Substitutions in an antibody Fv against a bacterial chorismate mutase

Target, chorismate mutase: MKIEDLRIEIDAIDDELLRLLNRRAQLAIEVGTLKLAAGLPLYDPDREQRILTRLCHTNTGPLDHQAITKLFERIIQEARRIESHAAEVAGATVIREV

Starting Fv, with each chain numbered sequentially: VH: EVQLVESGGGLIQPGGSLRLSCVVSGFTISKSKISWIRQAPGKGLEWVSVIFGTGSSEYADSVKGRFTISRDSSQNTLYLQMNSLRAEDTAVYYCARIKAGLDAWGQGTLVTVSS VL: DIQMTQSPSPLSASVGDRVTITCQASQDIWPFLNWYQQKPGKAPKLLIHDAKTLQAGVPSRFSGSGSGTDFTFTISSLQPEDIATYYCQQDWSNRLTFGGGTKVEIK

Co-folded model of the target and the binder:
């Protein structure tokens, strides 16, 4: 098997990853809308930690917990930015915490 | 119920070879991250090797090139092939599943490397 | 590899005492720090995973805490059945490492 054949497979996986990341982002917007309607804060660090630990517990490798944590912290951070922007457009008060 | 059972330990001379087995039940070995952990008599715990769900593996530096971790999914069994054994490989060898920590351990099998 | 430094070792205490064991990692691993109990002749038993989460069936006198590189394991009231060696262990990296162990004895 050639390197180019493996790269073609990686490219196809990357297309799927991008599609899934956008689907996840859309769901984050919908959750944010529900949180504002319920008077809940958008930033939920306990939930974010539960996401990371759950992924690590179901992870069978070869990515390690360091890699999973770094990747998903970034994904969650970017989803939080999109969620906050959608809340501002809806005319709701945006509560942001670092 | 999750169970892991090691076997294959014994007395072997330096330079010899030995294969350990770990039969698992209550989970699917090919969808799991499973490790060999060893403990020399009176000493602490030392990680030896891991096999990932994908079938790839990693090894501690002290055993790399001498030990090979493998599995047979049809028999739900993990193996550790140990070659070029040394006195410092003398230990109880455990297999353990990795999820939220090493949440399931076998009872261990003793490997003694001595002249 | 990530080094795990565990103290004290050994530790002597009386029944009913509060026992504290500390574990320091050579780099930030939070929360991927686990605690095990090992009784003589037995395999280790996972007590606490992810720094503070008790395994099912583990008595509530056991607890864990920590952040960054510094982690603490506590037995709030030592019982005779808690005589064992305790190990911390990181799984931040696929190359797992354990602390040196703390043997807990009754005075």
């Amino acid at each position: 098997m050639k390197i180019e054949d493996l790269r073609i497979e990686i490219d196809a996986i990357d297309d799927e990853l991008l599609r899934l990341l956008n689907r996840r982002a859309q769901l984050a917007i919908e959750v944010g809308t529900l949180k504002l309607a319920a008077g809940l804060p958008l930033y939920d660090p306990d939930r974010e930690q539960r996401i990371l630990t759950r992924l690590c517990h179901t992870n069978t490798g070869p990515l390690d917990h360091q890699a999973i944590t770094k990747l998903f912290e970034r994904i969650i951070q970017e989803a939080r930015r999109i969620e906050s922007h959608a809340a501002e457009v809806a005319g709701a008060t945006v509560i942001r915490e670092v | 119920e999750v169970q892991l059972v090691e076997s294959g330990g014994g007395l072997i001379q330096p330079g010899g070879s030995l294969r350990l087995s770990c039969v698992v039940s209550g989970f699917t070995i090919s969808k799991s991250k499973i490790s060999w952990i060893r403990q020399a008599p009176g000493k602490g715990l030392e990680w030896v090797s891991v096999i990932f769900g994908t079938g790839s593996s990693e090894y501690a530096d002290s055993v790399k090139g001498r030990f090979t971790i493998s599995r047979d999914s049809s028999q739900n069994t993990l193996y550790l092939q140990m070659n070029s054994l040394r006195a410092e490989d003398t230990a109880v060898y455990y297999c353990a599943r990795i999820k939220a920590g090493l949440d399931a351990w076998g009872q261990g099998t003793l490997v003694t490397v001595s002249s | 590899d990530i080094q795990m430094t565990q103290s004290p070792s050994p530790l002597s205490a009386s029944v009913g005492d509060r026992v504290t064991i500390t574990c320091q990692a050579s780099q930030d691993i939070w929360p991927f720090l686990n605690w095990y109990q090992q009784k003589p002749g037995k395999a280790p038993k996972l007590l606490i995973h992810d720094a503070k989460t008790l395994q099912a069936g583990v008595p509530s006198r056991f607890s864990g805490s920590g952040s960054g590189t510094d982690f603490t394991f506590t037995i709030s009231s030592l019982q005779p059945e808690d005589i064992a060696t305790y190990y911390c262990q990181q799984d931040w990296s696929n190359r797992l490492t354990f602390g040196g162990g703390t043997k807990v004895e009754i005075k």

All structures, and every gain, loss or neutral effect described here, are computed estimates rather than measurements.

1. What follows from heavy-chain p.Lys31Leu + p.Phe52Ile + p.Ala100Thr, where Lys31 grazes target Thr60, Phe52 rests on target Gly61 and Pro62, and Ala100 meets target His57? A large predicted loss follows, and the starting design remains the running best. No reliable pose emerges. Isoleucine may cover the Gly61–Pro62 stretch less well than a flat ring, though any of the substitutions could be responsible.

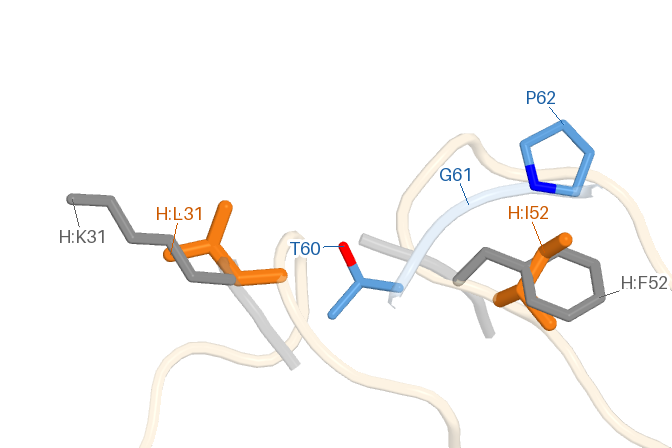
Heavy-chain p.Phe52Ile + p.Lys31Leu beside target Thr60, Gly61 and Pro62, with old side chains gray, new ones orange and target residues blue. Each close-up shows one of several predicted models, with close polar atoms joined by dashes; some don't hold up in repeat predictions, and the text doesn't count them.

2. Heavy-chain Lys99 brushes target His57, while light-chain Asn94 hydrogen-bonds to the backbone of target Pro62 and lies against target Asp64. How does heavy-chain p.Lys99Glu + light-chain p.Asn94Pro fare? It is strongly disfavored by the calculation and dropped. Its placement is uncertain. Proline cannot donate the asparagine's hydrogen bond and restricts the backbone, but the charge reversal may also matter.

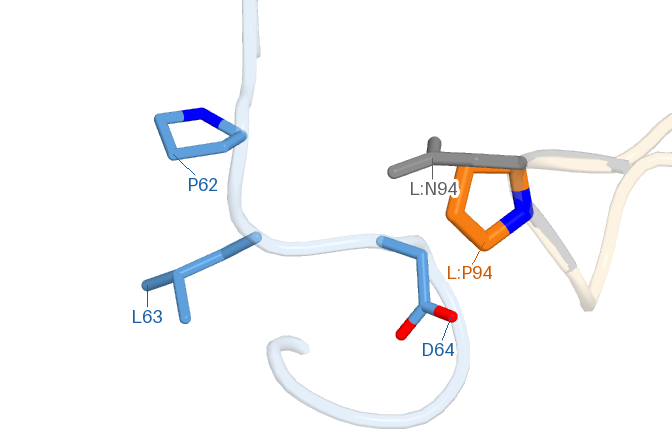
Light-chain p.Asn94Pro, laid onto the earlier pose, with target Pro62, Leu63 and Asp64.

3. What does heavy-chain p.Lys33Phe + p.Ala100Thr do, given that Lys33 skims target Asn59, Thr60 and His65, and Ala100 sits against target His57? It brings a large predicted loss and is discarded. Again there is no dependable pose. A rigid ring may fit this polar patch poorly, although the threonine, shared with variant 1, is also a suspect.

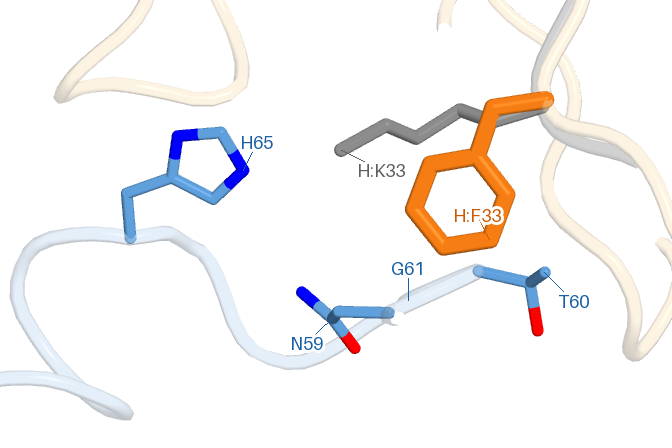
Heavy-chain p.Lys33Phe, laid onto the earlier pose, with target Asn59, Thr60, Gly61 and His65.

4. Heavy-chain Ser32 grazes target Thr60. In the light chain, Asp91 has a backbone hydrogen bond with target His65, Ser93 brushes target Asp64, and Asn94 engages target Pro62 and Asp64. What about heavy-chain p.Ser32Phe + light-chain p.Asp91Asn + p.Ser93Thr + p.Asn94Asp? The variant is disfavored by the calculation and set aside. Asn91 keeps the backbone bond, and Phe32 and Thr93 touch only lightly. Asp94 loses the Pro62 bond and puts negative charge beside target Asp64, a plausible source of repulsion. Light-chain Trp92 also loses a hydrogen bond to target Gln66.

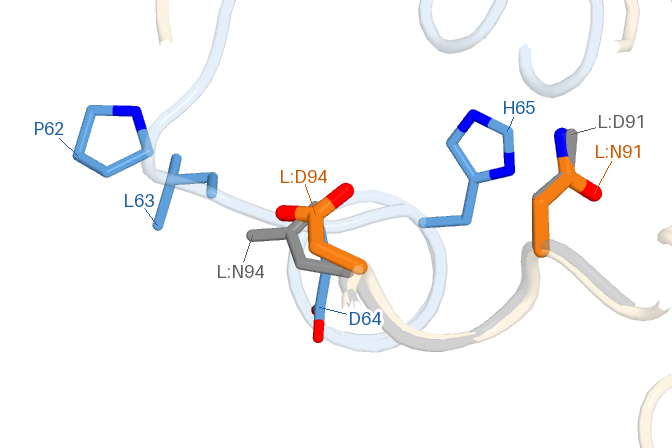
Light-chain p.Asn94Asp + p.Asp91Asn with target Pro62, Leu63, Asp64 and His65.

5. Heavy-chain Gly53 bonds backbone to backbone with target Thr60, and light-chain Ser93 grazes target Asp64. What comes of heavy-chain p.Gly53Ser + light-chain p.Ser93Thr? The result is a predicted gain, and this becomes the running best. Ser53 keeps the backbone bond, fits against Thr60 and adds hydrogen bonds to its backbone and side chain. Heavy-chain Thr54 now meets target Pro62. Thr93 stays marginal and light-chain Trp92 again loses a bond to target Gln66, so the serine's hydroxyl is the likelier contributor.

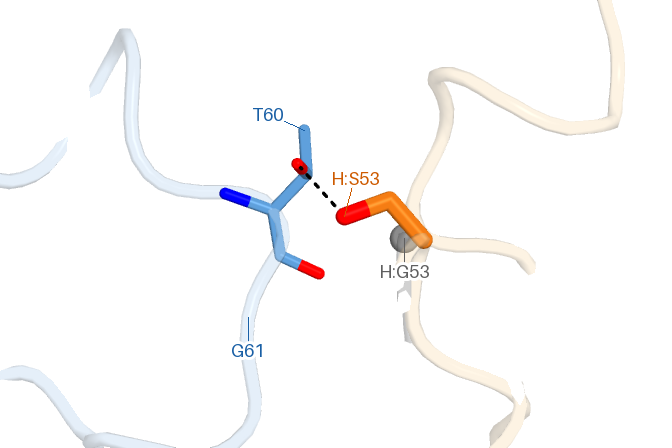
Heavy-chain p.Gly53Ser with target Thr60 and Gly61.

6. Heavy-chain Lys31 brushes target Thr60 and Ser53 bonds to it; light-chain Trp30 leans on target Gln49, and Asp50 hydrogen-bonds to target His57. How does heavy-chain p.Lys31Ser + p.Ser53Asn + light-chain p.Trp30Ile + p.Asp50Gln compare? Little change is predicted, so the running best stands. Ser31 still grazes Thr60, and Asn53 retains much of the bonding there. Ile30 only skims target Thr69, heavy-chain Thr54 leaves target Pro62, and Gln50 bonds to target Thr53 instead of His57. That new bond may offset the lost contacts.

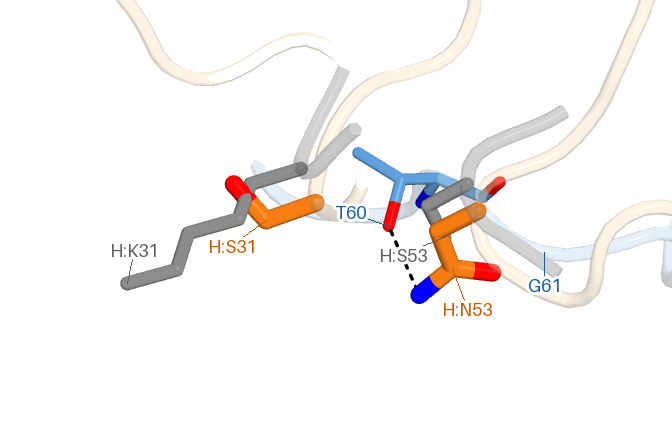
Heavy-chain p.Ser53Asn + p.Lys31Ser with target Thr60 and Gly61.

7. Heavy-chain Lys33 now rests on target Thr60, and Phe52 spans target Thr60 to Pro62; light-chain Asp50 and Asp91 engage target His57 and His65, respectively. What is the effect of heavy-chain p.Lys33Arg + p.Phe52Leu + light-chain p.Asp50Glu + p.Asp91Glu? The calculation strongly disfavors it, and it is dropped. Arg33 and both glutamates preserve the old contacts, but Leu52 reaches only Pro62, and heavy-chain Ala100 leaves His57. Reduced loop coverage is a likely cause, and the longer glutamate at 50 may displace the alanine.

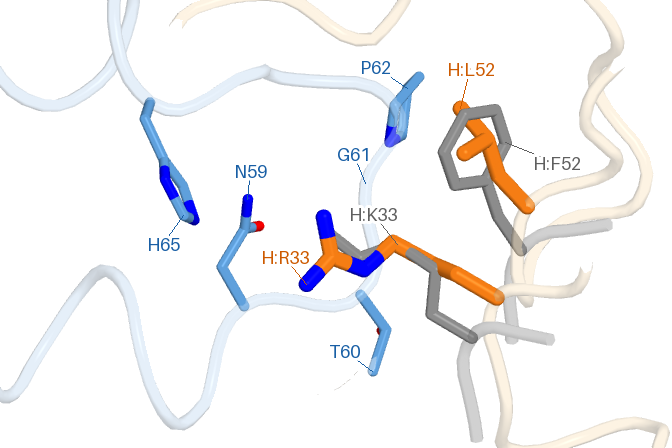
Heavy-chain p.Phe52Leu + p.Lys33Arg with target Asn59, Thr60, Gly61, Pro62 and His65.

8. Where does heavy-chain p.Ser32Thr + p.Ala100Thr lead, with Ser32 just reaching target Thr60 and Ala100 against target His57? It is computed to be neutral and is not retained. Both threonines reproduce the old contacts. Position 100 apparently has room for a small branched residue here, which shifts suspicion in variants 1 and 3 toward their other substitutions.

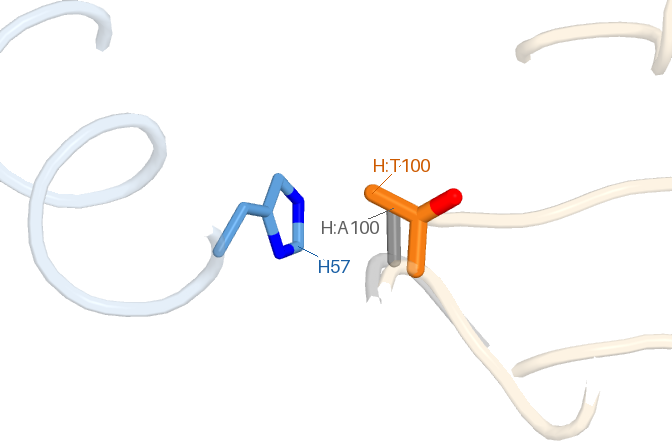
Heavy-chain p.Ala100Thr with target His57.

9. Heavy-chain Lys99 grazes target His57, and light-chain Asp50 hydrogen-bonds to it. What happens with heavy-chain p.Lys99Thr + light-chain p.Asp50Gln? The prediction hardly moves, leaving variant 5 as the running best. Thr99 has no lasting target contact, and Gln50 settles against target Thr53. The His57 bond seems replaceable, perhaps because glutamine finds another partner one helical turn away.

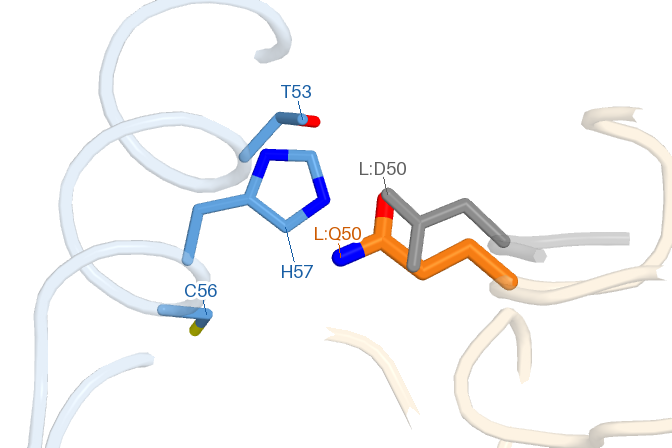
Light-chain p.Asp50Gln with target Thr53, Cys56 and His57.

10. Heavy-chain Lys33 contacts target Thr60; light-chain Pro31 skims target Gln49 and Thr53, Asp50 bonds to target His57, and Thr93 brushes target Asp64 and Gln66. How is heavy-chain p.Lys33Ser + light-chain p.Pro31Tyr + p.Asp50Gln + p.Thr93Asn judged? A large predicted loss rules it out. The complex cannot be placed reliably. Since Gln50 is tolerated in variants 6 and 9, better suspects are a serine too short to reach Thr60 or a tyrosine crowding the helix.

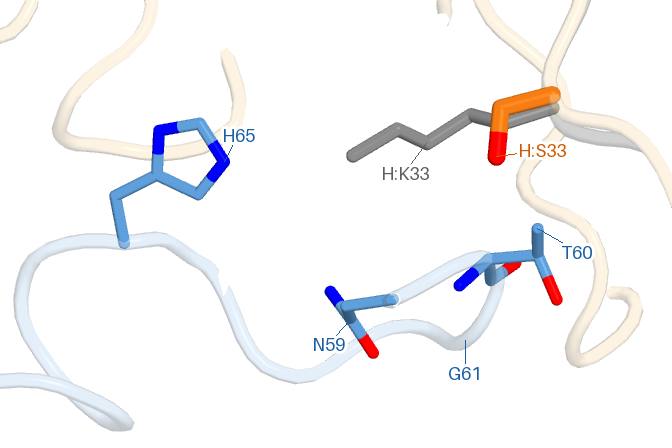
Heavy-chain p.Lys33Ser, laid onto the earlier pose, with target Asn59, Thr60, Gly61 and His65.

11. Heavy-chain Ser53 bonds to target Thr60, heavy-chain Asp103 has no stable target contact, and light-chain Thr93 grazes target Asp64 and Gln66. What does heavy-chain p.Ser53Gly + p.Asp103Asn + light-chain p.Thr93Arg yield? The calculation finds it about level, and it is not adopted. Gly53 keeps only the backbone bond, and Asn103 stays clear of the target. Arg93 forms a salt bridge with Asp64 and both bonds to and lies along Gln66, possibly repaying the loss of the serine.

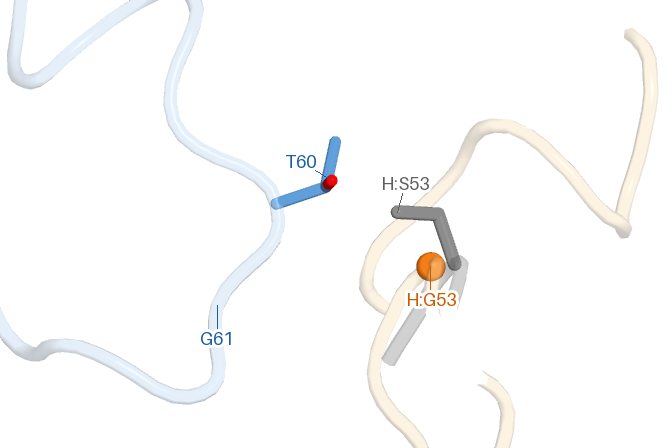
Heavy-chain p.Ser53Gly with target Thr60 and Gly61.

12. How does heavy-chain p.Lys31Trp + light-chain p.Asp50Glu perform, when Lys31 only brushes target Thr60 and Asp50 bonds to target His57? It is strongly disfavored by the calculation and left behind. No trustworthy pose is available to explain why. Hydrophobic residues at heavy-chain 31 accompany large losses here and in variant 1, unlike serine, but Glu50 also features in variant 7, so the blame remains open.

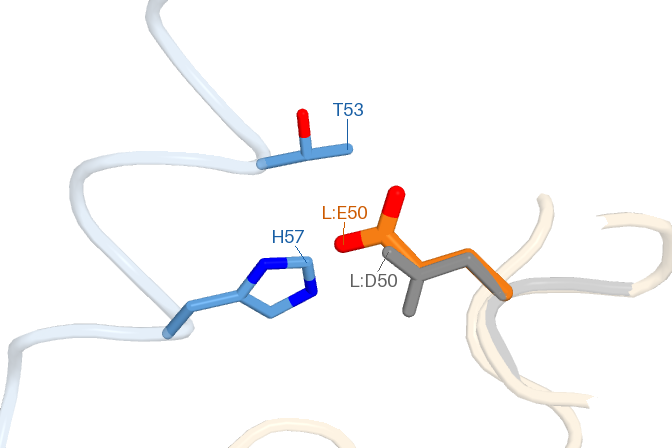
Light-chain p.Asp50Glu, laid onto the earlier pose, with target Thr53 and His57.

13. Heavy-chain Lys99 skims target His57, light-chain Pro31 skims target Gln49 and Thr53, and light-chain Leu33 makes no lasting target contact. What results from heavy-chain p.Lys99Gly + light-chain p.Pro31Ile + p.Leu33Val? A predicted gain makes this the running best. Ile31 keeps the same light touch, while Gly99 and Val33 sit apart from the target. Contacts do not explain the gain; the loops may settle more easily into their bound shape.

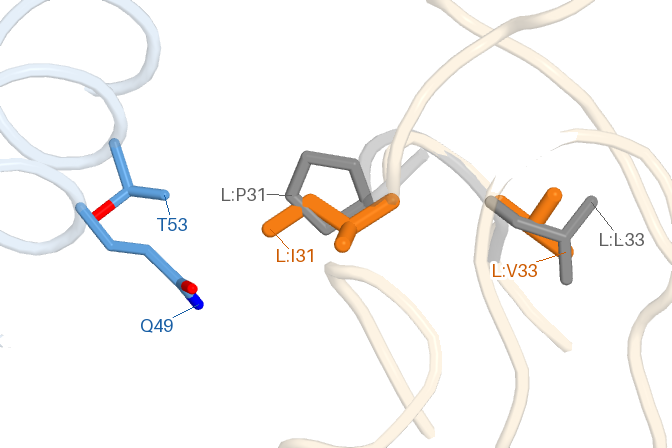
Light-chain p.Pro31Ile + p.Leu33Val with target Gln49 and Thr53.

14. What of heavy-chain p.Ile29Val + p.Ile34Val + p.Ile98Glu + p.Asp103Pro, all at positions without persistent target contact? The variant is favored by the calculation and becomes the running best. The new residues do not engage the target either, so any benefit is presumably indirect, perhaps through internal packing or the shape of CDR-H3. No single substitution can be credited.

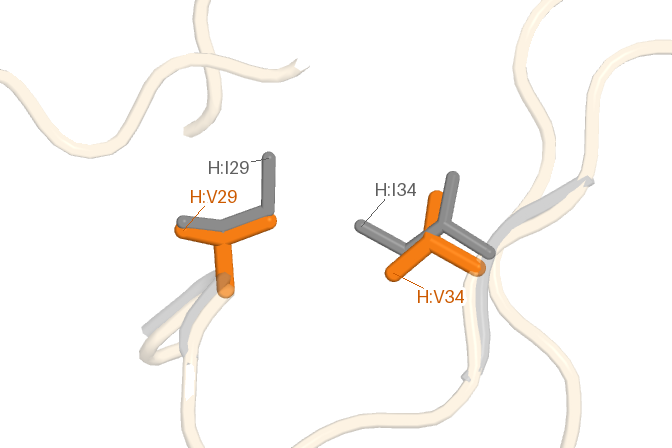
Heavy-chain p.Ile29Val + p.Ile34Val, with no target residue near enough to draw.

15. Heavy-chain Phe52 covers target Thr60 to Pro62, heavy-chain Ser53 bonds to Thr60, and light-chain Asp50 bonds to target His57. What does heavy-chain p.Phe52Arg + p.Ser53Thr + light-chain p.Asp50Pro bring? The predicted loss is large, so variant 14 stays. Arg52 meets only Pro62. Heavy-chain Thr53 keeps side-chain bonding to Thr60 but loses the backbone pairing, and Pro50 touches His57 without bonding. Light-chain Trp30 gains contact with target Thr53, yet the looser hold on the loop probably outweighs it.

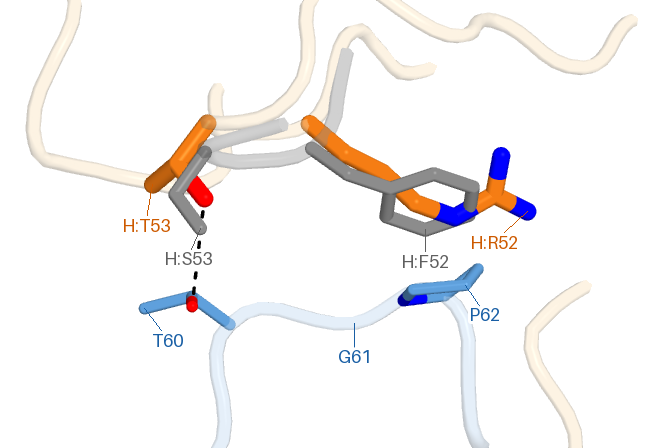
Heavy-chain p.Phe52Arg + p.Ser53Thr with target Thr60, Gly61 and Pro62.

16. In the light chain, His49 grazes target His57, Asp50 bonds to it, and Asp91 both lies against target His65 and has a backbone bond with it. How does light-chain p.His49Asn + p.Asp50Gln + p.Asp91Thr turn out? It gives a predicted loss and is not kept. Asn49 leaves His57, Gln50 shifts to target Thr53, and Thr91 retains only the backbone bond, though heavy-chain Thr54 regains target Pro62. With Gln50 tolerated earlier, weakening contact with both histidines at once may be the cost.

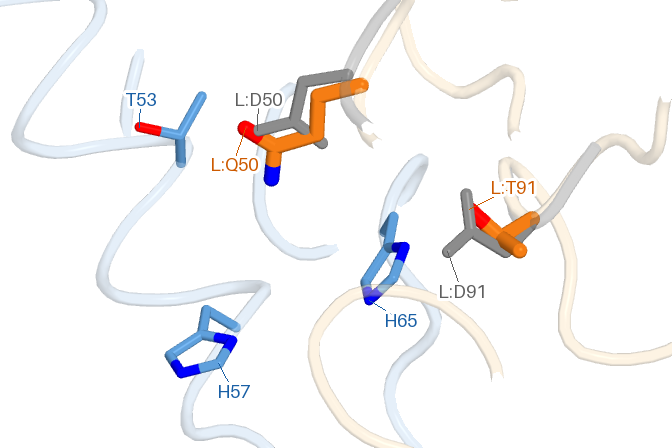
Light-chain p.Asp50Gln + p.Asp91Thr with target Thr53, His57 and His65.

The best design overall is variant 14, a large predicted gain over the start with a confidently modelled interface. It carries heavy-chain p.Ile29Val + p.Ile34Val + p.Gly53Ser + p.Ile98Glu + p.Lys99Gly + p.Asp103Pro and light-chain p.Pro31Ile + p.Leu33Val + p.Ser93Thr.

Final sequence: VH: EVQLVESGGGLIQPGGSLRLSCVVSGFTVSKSKVSWIRQAPGKGLEWVSVIFSTGSSEYADSVKGRFTISRDSSQNTLYLQMNSLRAEDTAVYYCAREGAGLPAWGQGTLVTVSS VL: DIQMTQSPSPLSASVGDRVTITCQASQDIWIFVNWYQQKPGKAPKLLIHDAKTLQAGVPSRFSGSGSGTDFTFTISSLQPEDIATYYCQQDWTNRLTFGGGTKVEIK

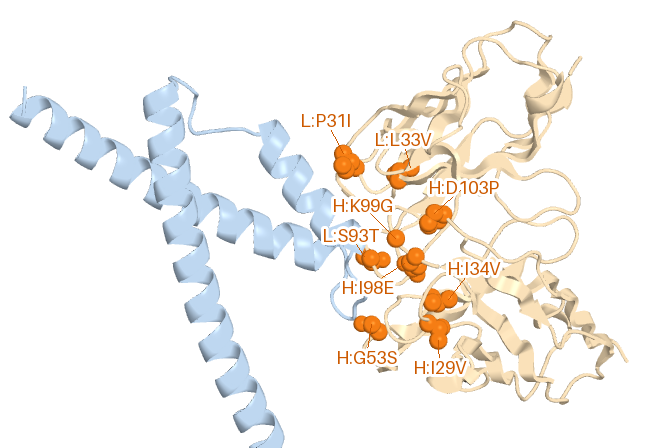
The whole final complex, with the target pale blue, the binder pale orange and side chains that differ from the start as orange spheres.

The predictions favor a binder that grips the target's Asn59–Asp64 loop and both flanking helices. In the heavy chain, that means an aromatic ring at 52 across target Thr60 to Pro62, a small hydrogen-bonding residue at 53, lysine at 33 against Thr60, and a small residue at 100 against target His57.

In the light chain, the favored design places Trp30 on target Gln49, Leu52 and Thr69, and Phe32 on target Cys56 and His65. Asp91 and Trp92 supply packing and backbone bonds around target His65 and Gln66, and the neutral amide of Asn94 suits target Pro62 and Asp64. Aspartate or glutamine serves at 50, and arginine at 93 appears compatible with Asp64.

Because substitutions come in groups, the warnings are inferences. The predictions argue against losing the heavy-chain Phe52 ring, replacing heavy-chain Lys33, putting hydrophobic bulk at heavy-chain 31, and using glutamate at light-chain 50 or proline or aspartate at light-chain 94. They also favor attention to loop residues that make little or no target contact, where combined substitutions give predicted gains.